Client: The target is autophagy-related protein 8, a ubiquitin-like protein involved in building autophagosomes. The site is a hydrophobic patch between strands and a helix, rimmed by charged residues, and the binder is a nanobody.

Target sequence: MSSFKKEHPFEKRQAEAQRIRSKYPDRIPVICEKADRSDIPDIDKKKYLVPADLTVGQFVYVIRKRIKLSPEKAIFIFINNVLPPTAALMSNIYEEQKDVDGFLYITYSGENTFGQ

Starting binder: QLQLVESGGGLVQPGGSLRLSCEASGFTFSNYYNYWYRQAPGKQRELVAFISINGRIYYADSVKGRFTISRDNAKNTVYLQMNSLRPEDTAIYYCAKWDLSTGDAEDYWGKGTPVTVSS

Predicted complex (target, then binder):
């Protein structure tokens, strides 16, 4: 369970997502958190208001910069346990994969979990 | 320090034109979304137009065909050409930038420039 979900009641999360979407209809409200057990650096900011036509790859660039990840280390992001295509628009991912509270939840990890 | 300063607002008659400018200082690279928002008295702030970092341009339906957003990277300036102005365009106009390049993922806002369209 996301730590953001543990820290904030559903009604408050839903109200915040609605407030963001009403005030900034061109933005996607995103919660980004580290996967459990990954040794990749922690992130100090979980909530992002990203432009709707930002690509997944561009968002990964933002996360890499935020956690100051060493150039030799890999990063992967997951949305509903699936690796999204890097060229996909965040807006398309949002419409298909948003949570019932109105946030898009993204997990980042230093490990790719395919078939492992 | 990153700063955005809007200018070009004022009082204009219906059917008139204004050109708003948003000059950026402290910015060294152009990996930004560039926005114009407006807020009328008693109303919520609304998106008017933007240029994405990919060069894609958006206009709100209420201004499409009348307003043109553009930028001049050499001058670090974003413009909003507003033609065929109507009383409902009366608002404070704000420019904003969303920065991809620093990892802050934060918006930077100008102080706004008032526009009044009145006969």
């Amino acid at each position: 369970m996301s730590s953001f979900k543990k820290e904030h009641p559903f009604e408050k999360r839903q109200a915040e997502a609605q407030r963001i979407r009403s005030k900034y209809p061109d933005r996607i409200p995103v919660i980004c958190e580290k996967a459990d057990r990954s040794d990749i650096p922690d992130i100090d900011k979980k909530k992002y208001l990203v432009p709707a036509d930002l690509t997944v790859g561009q968002f990964v660039y933002v996360i890499r910069k935020r956690i100051k990840l060493s150039p030799e280390k890999a990063i992967f992001i997951f949305i509903n346990n699936v690796l999204p295509p890097t060229a996909a628009l965040m807006s398309n991912i949002y419409e298909e994969q948003k949570d019932v509270d109105g946030f898009l939840y993204i997990t980042y990890s230093g490990e790719n979990t395919f078939g492992q | 320090q990153l700063q955005l300063v809007e200018s070009g607002g004022g009082l204009v008659q219906p059917g008139g034109s204004l050109r708003l400018s948003c000059e950026a200082s402290g910015f060294t690279f152009s990996n930004y979304y560039n926005y114009w928002y407006r807020q009328a008295p008693g109303k919520q702030r609304e998106l008017v137009a933007f240029i994405s970092i990919n060069g894609r341009i958006y206009y709100a339906d209420s201004v499409k065909g009348r307003f043109t957003i553009s930028r001049d990277n050499a001058k670090n300036t974003v413009y909003l050409q507003m033609n065929s102005l109507r009383p409902e365009d009366t608002a404070i106009y704000y420019c904003a930038k969303w920065d991809l390049s620093t990892g802050d993922a934060e918006d930077y806002w100008g102080k706004g420039t008032p526009v009044t369209v009145s006969s």

Consultant: Everything here is computed rather than measured: the complexes are models, and the binding outcomes are predictions drawn from them. Numbering runs sequentially along each chain, without an antibody scheme. Mutations are always in the binder, and each variant is compared with the best design so far, the template.

Client: The first variant combines Phe50Pro, Ser52Asp and Arg56Ser in CDR2 with Thr102Ile in CDR3. Ser52 hydrogen-bonds to target Asp53, while the others graze target Asp26, Asp53 and Lys65, respectively. Is complex formation favoured or disfavoured?

Consultant: Strongly disfavoured in the prediction, with no reliable placement of the binder. Adding an acid and removing a base near target Asp53 may cause repulsion, and proline could distort the strand.

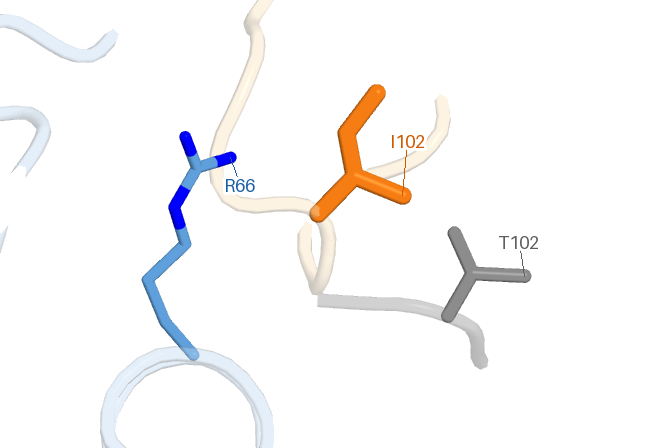
Thr102Ile near target Arg66, overlaid on the template's pose, with the old side chain gray, the new one orange and target residues blue. Dashes in these pictures mark polar contacts in a single prediction; only those that persist from model to model count as bonds in the text.

Client: In CDR3, Asp104 makes a backbone hydrogen bond with target Arg66, and Asp107 a salt bridge with target Arg27. True or false: the Asp104Asn, Asp107Pro variant would outperform the template.

Consultant: False, it is predicted to underperform badly, and its docking is uncertain. Proline cannot keep the salt bridge and may bend the loop, though either mutation could contribute.

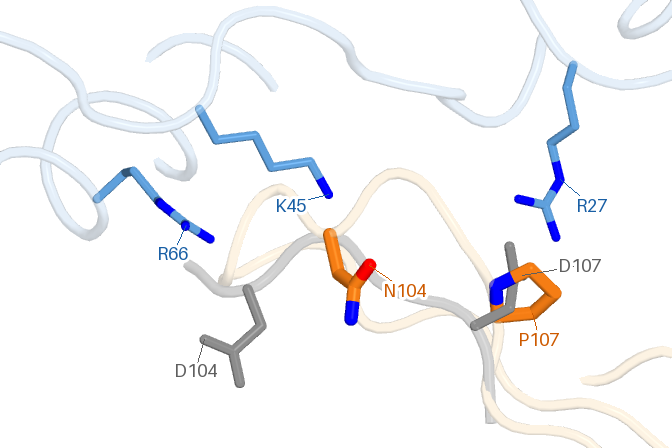
Asp104Asn and Asp107Pro on the template's pose, with target Arg27, Lys45 and Arg66.

Client: Next are Trp98Phe and Ala105Phe in CDR3. Trp98 lies against target Arg27, Val50, Pro51 and Leu54 and hydrogen-bonds to Leu49's backbone; Ala105 touches target Tyr48. Does this variant bind more tightly?

Consultant: No; predicted binding is far weaker, without a dependable pose. Phenylalanine lacks the indole's hydrogen-bond donor, and the added bulk at 105 may not fit beside it.

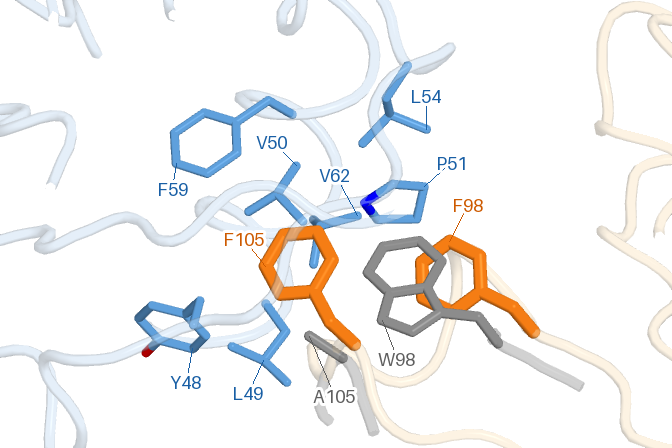
Trp98Phe and Ala105Phe among target Tyr48, Leu49, Pro51 and Leu54.

Client: Asn54 in CDR2 hydrogen-bonds to target Gln58, and Glu106 in CDR3 brushes target Lys45. Do Asn54Thr and Glu106Leu reduce affinity?

Consultant: Yes, computed affinity falls sharply, and no clear binding mode emerges. Threonine may be too short for that bond, while leucine removes a charge complementary to the lysine.

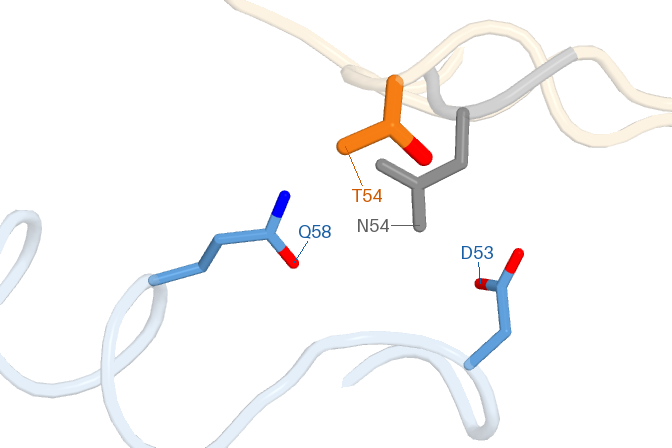
Asn54Thr beside target Asp53 and Gln58.

Client: Consider Tyr33Phe in CDR1 with Ile53Thr, Asn54Gly and CDR3's Gly103Ser. Tyr33 rests on target Pro51, Asp53 and Leu54, hydrogen-bonding to Asp53 and Leu54's backbone. Ile53 skims target Leu54 and Gln58, Asn54 bonds to that glutamine, and Gly103 has a backbone bond with target Arg66. Could these cost the binder some grip?

Consultant: Yes, the modelled grip loosens greatly, leaving the pose unresolved. Removing both the tyrosine hydroxyl and the asparagine amide plausibly strips away polar anchors.

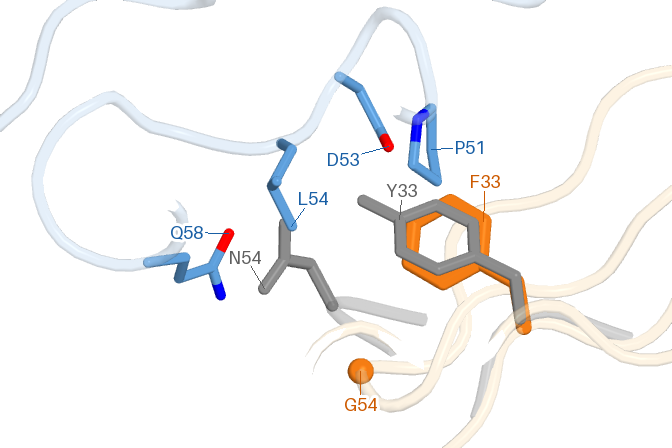
Tyr33Phe and Asn54Gly on the template's pose, with target Pro51, Asp53, Leu54 and Gln58.

Client: Tyr35 in CDR1 leans on and hydrogen-bonds to target Arg27, while Phe50 hardly reaches target Asp26. Up, down or flat: how do Tyr35Trp and Phe50Arg affect binding?

Consultant: Up, by prediction, so this variant becomes the template. Trp35 covers target Asp26, Arg27 and Pro51 and hydrogen-bonds to Asp26. Arg50 forms salt bridges with target Asp26 and Asp53. Binder Tyr37 gains a bond to target Pro25's backbone, although Tyr33 loses its bond to target Leu54. A broader ring and a positive charge between two acids probably suit this rim, but their shares cannot be separated.

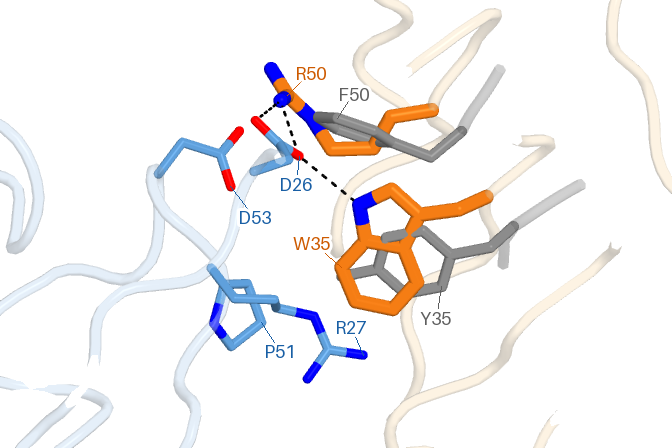
Tyr35Trp and Phe50Arg with target Asp26, Arg27, Pro51 and Asp53.

Client: Trp98 now contacts target Pro51, Leu54 and Val62 and still bonds to Leu49. Asp107 touches target Tyr24 and pairs with Arg27. Is complex formation favoured or disfavoured by Trp98Leu with Asp107Tyr?

Consultant: Heavily disfavoured in the model, which finds no trustworthy pose. The likely cost is shrinking a hydrophobic anchor while giving up its hydrogen bond and the nearby salt bridge.

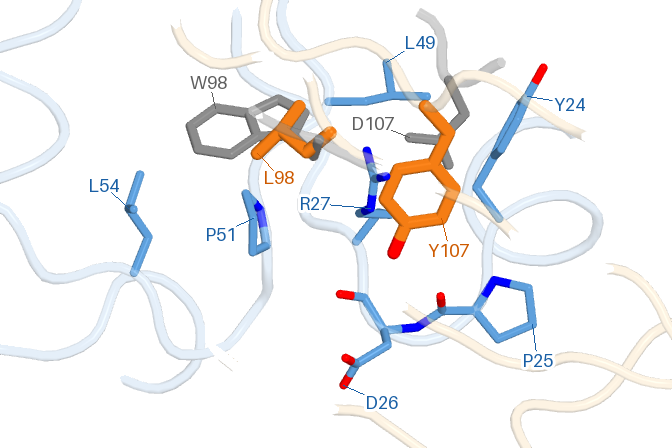
Trp98Leu and Asp107Tyr on the template's pose, near target Tyr24, Arg27, Leu49 and Pro51.

Client: Tyr33 hydrogen-bonds to target Asp53 and Trp35 to target Asp26, and both touch Pro51. True or false: Tyr33Phe with the reversion Trp35Tyr would outperform the template.

Consultant: False, it is expected to underperform. Phe33 keeps the packing without the hydrogen bond, and Tyr35 rests only on target Arg27. Binder Tyr37 also loses target Pro25. Aromatic rings here seem to work better when they also donate bonds to the aspartates.

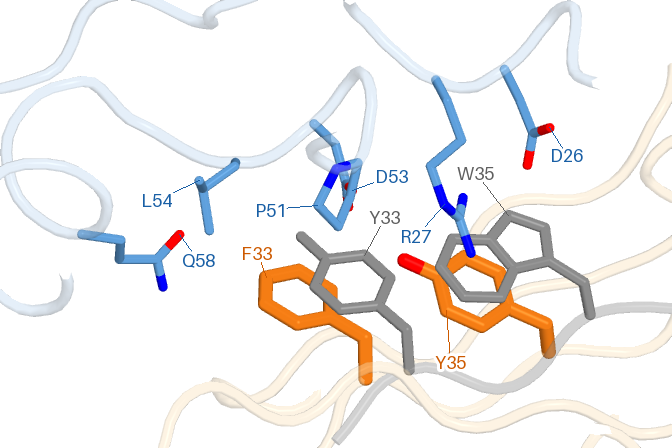
Tyr33Phe and Trp35Tyr with target Asp26, Arg27, Pro51 and Asp53.

Client: Now Trp35Tyr comes with Gly103Leu. Trp35 spans target Asp26, Arg27 and Pro51; Gly103 only grazes target Tyr48, Val62 and Arg66. Does this variant bind more tightly?

Consultant: No; computed binding is much weaker, and the placement is unreliable. Besides losing the indole's contacts, the binder may lose a loop shape that glycine permits.

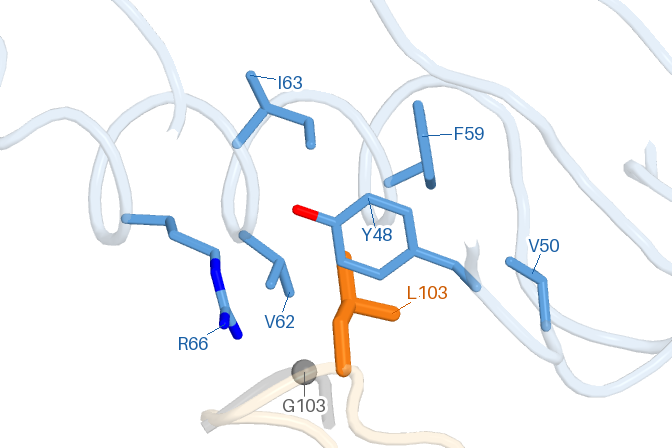
Gly103Leu among target Tyr48, Phe59, Val62, Ile63 and Arg66.

Client: Ser52 bonds to target Asp53, and Trp98 covers target Pro51, Leu54 and Val62. Do Ser52Glu and Trp98Glu reduce affinity?

Consultant: Yes, predicted affinity drops steeply, with no settled pose. One carboxylate would face an acid and the other a hydrophobic patch, both probably unfavourable.

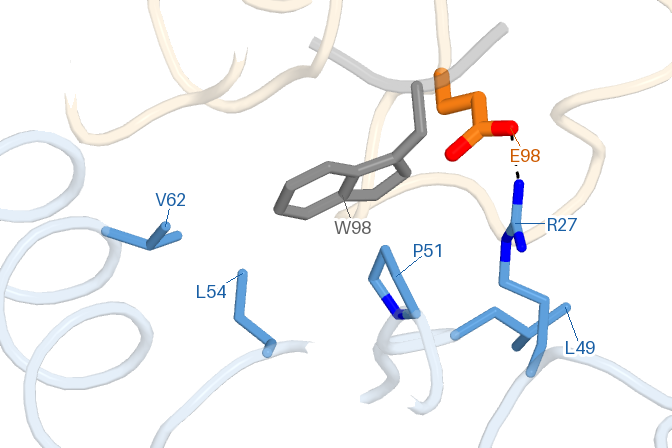
Trp98Glu with target Arg27, Leu49, Pro51, Leu54 and Val62.

Client: Take Arg50Lys, Trp98Leu, Ser101Tyr and Ala105Phe. Arg50 bridges target Asp26 and Asp53, Trp98 occupies the hydrophobic patch, Ser101 brushes target Lys65, and Ala105 meets target Lys45 and Tyr48. Could these cost some grip?

Consultant: Yes, the predicted grip loosens greatly, and the pose shifts. Lys50 pairs only with target Asp26, Leu98 keeps only target Pro51, and Tyr101 leans on target Lys65. Phe105 spreads over target Tyr48, Val50, Pro51, Leu54, Phe59 and Val62, but binder Trp35 loses its packing. Extensive new contact apparently fails to repay the disturbed anchors.

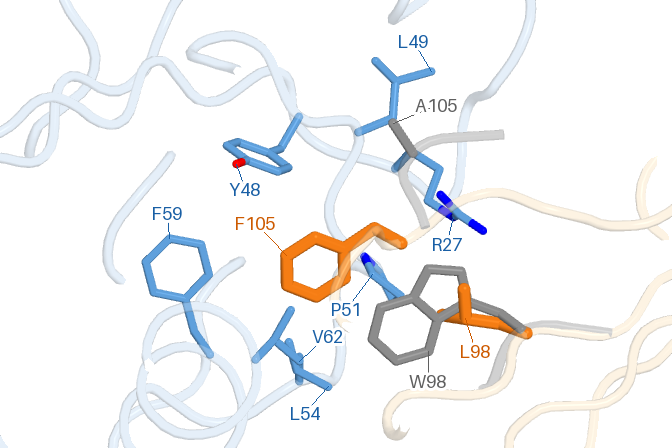
Ala105Phe and Trp98Leu near target Tyr48, Pro51, Leu54 and Phe59, with the template overlaid on the variant's pose.

Client: Tyr33 sits on target Pro51 and Leu54 and bonds to Asp53, whereas Thr102 scarcely meets target Arg66. Up, down or flat for Tyr33Leu with Thr102Val?

Consultant: Far down in the prediction, with no convincing complex. Leucine offers neither a flat ring nor a donor, which may matter more than the peripheral mutation at 102.

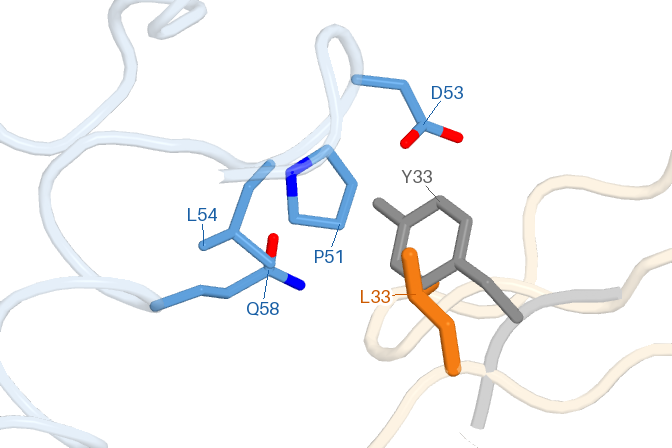
Tyr33Leu beside target Pro51, Asp53, Leu54 and Gln58.

Client: Suppose Tyr33Leu, replacing that same ring on target Pro51, is paired with Gly103Ile, where glycine skims target Tyr48, Val62 and Arg66. Is complex formation favoured or disfavoured?

Consultant: Strongly disfavoured, as modelled, and again the docking is uncertain. The shared Tyr33Leu is a suspect, but branched isoleucine could also strain CDR3.

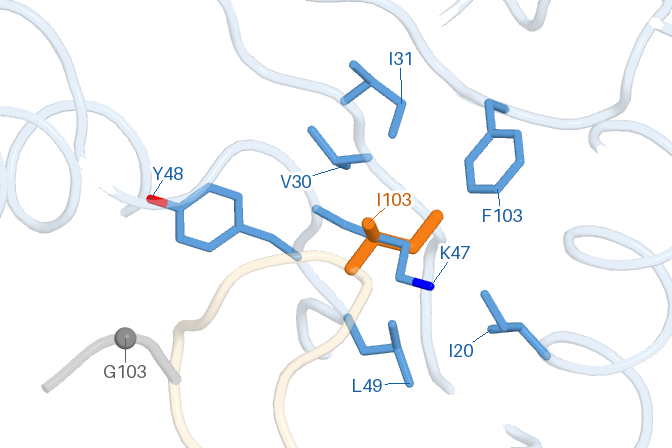
Gly103Ile on the template's pose, with target residues including Lys47, Tyr48 and Leu49.

Client: Ser52Arg replaces the serine bonded to target Asp53, and Gly103Ala the glycine near target Val62 and Arg66. True or false: this variant would outperform the template.

Consultant: False, it is predicted to fall far short, without a credible pose. Arginine complements the aspartate's charge but may be too long, especially beside binder Arg50. The alanine could contribute too.

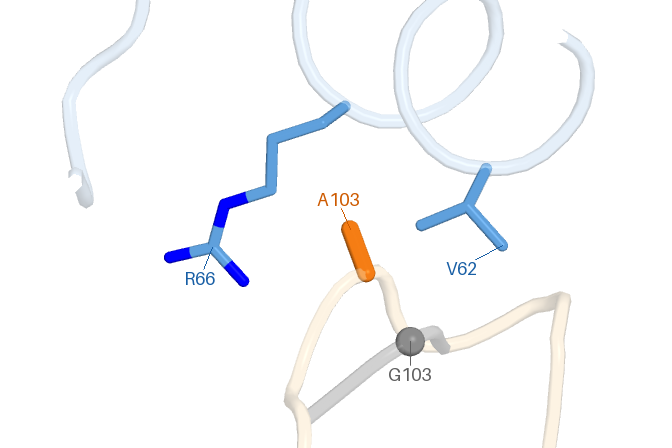
Gly103Ala near target Val62 and Arg66.

Client: Gly103 lightly contacts target Tyr48, Val62 and Arg66, and Ala105 rests against target Lys45 and Tyr48. Does the Gly103His, Ala105Lys variant bind more tightly?

Consultant: No; predicted binding is weaker. His103 and Lys105 make backbone hydrogen bonds with target Arg66 and Lys45, respectively, but the packing at 105 disappears, and binder Asp107 leaves target Tyr24. Lysine probably suits this hydrophobic, positively edged surface poorly.

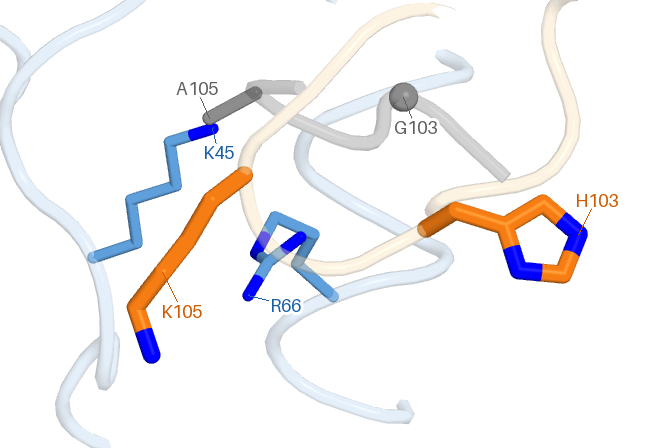
Gly103His and Ala105Lys with target Lys45 and Arg66, the template overlaid on the variant's pose.

Client: Tyr33 contacts target Pro51, Asp53 and Leu54, while Asp104 now just brushes target Arg66. Do Tyr33Trp and Asp104Tyr reduce affinity?

Consultant: No, they raise the predicted affinity, and both enter the template. Trp33 keeps that packing and the hydrogen bond to target Asp53; Tyr104 finds no lasting partner. Binder Arg56 gains contact with target Asp53, while Tyr37 loses target Pro25 and Arg50 loses its packing against target Asp26. The larger ring may fit better, but the contacts do not clearly explain the gain.

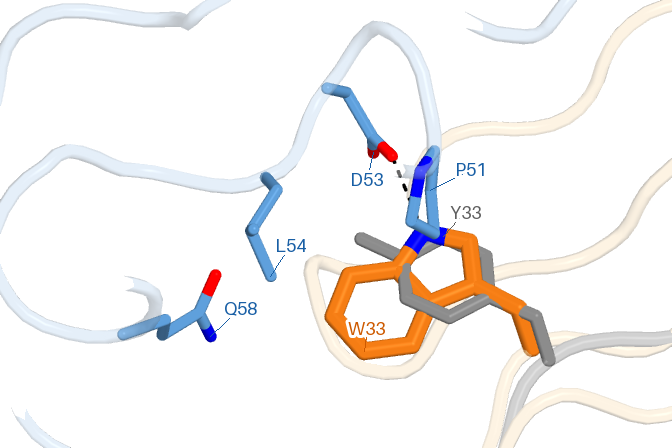
Tyr33Trp with target Pro51, Asp53, Leu54 and Gln58.

Client: Consider Ile53Thr, Leu100Met, Tyr104Asp and Ala105Met. Ile53 grazes target Gln58, Leu100 lies on target Gln58 and Tyr61, Tyr104 has no steady partner, and Ala105 now skims target Lys45 and Val62. Could these cost some grip?

Consultant: No, the modelled grip tightens, and all four are kept. Met105 reaches target Tyr48, Val62 and Ile63, and the restored Asp104 makes a backbone hydrogen bond with target Arg66. Thr53 and Met100 keep their predecessors' contacts, while binder Trp33 and Arg56 stop packing against target Asp53. Flexible methionine filling hydrophobic space at 105 is a plausible explanation, though no variant isolates it.

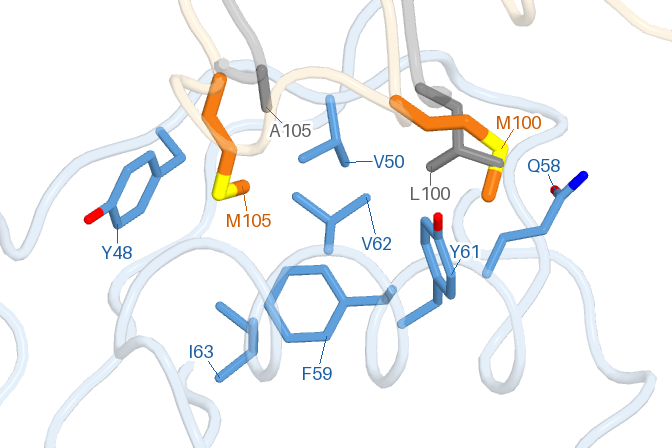
Ala105Met and Leu100Met among target Tyr48, Gln58, Tyr61, Val62 and Ile63.

Client: Which design is best overall?

Consultant: That last variant, which is predicted to bind far better than the start and has a confidently modelled interface. It carries Tyr33Trp, Tyr35Trp, Phe50Arg, Ile53Thr, Leu100Met and Ala105Met.

Final binder: QLQLVESGGGLVQPGGSLRLSCEASGFTFSNYWNWWYRQAPGKQRELVARISTNGRIYYADSVKGRFTISRDNAKNTVYLQMNSLRPEDTAIYYCAKWDMSTGDMEDYWGKGTPVTVSS

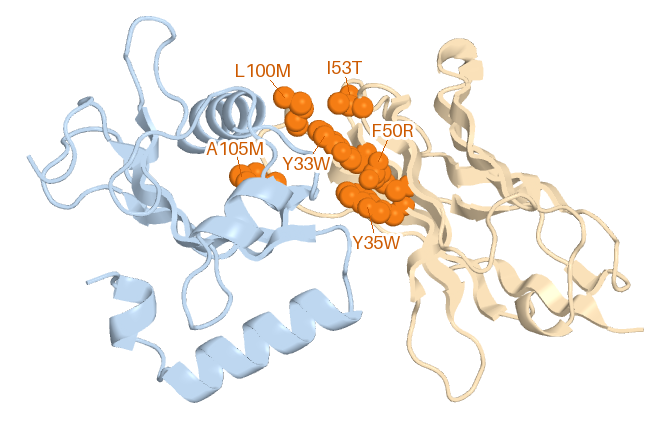
The whole final complex, with the target pale blue, the binder pale orange and side chains that differ from the start as orange spheres.

Client: So what does this target want from a binder?

Consultant: The predictions favour large hydrophobic side chains from CDR3: Trp98 on target Pro51, Leu54 and Val62, Met105 on target Tyr48, Val62 and Ile63, and methionine or leucine at 100 against target Gln58 and Tyr61.

At the acidic rim, they favour hydrogen-bond donors: binder Trp33 and the small Ser52 for target Asp53, Trp35 for target Asp26, and Arg50 bridging both. At the basic rim, they favour acids, with binder Asp107 pairing with target Arg27 and Glu106 with target Lys45.

They argue against replacing Trp98, dropping the aromatic donor at 33, putting charge at 52, enlarging Gly103, placing lysine or phenylalanine at 105, and introducing proline at 50 or 107. Those mutations all come in combinations, so each warning is an inference.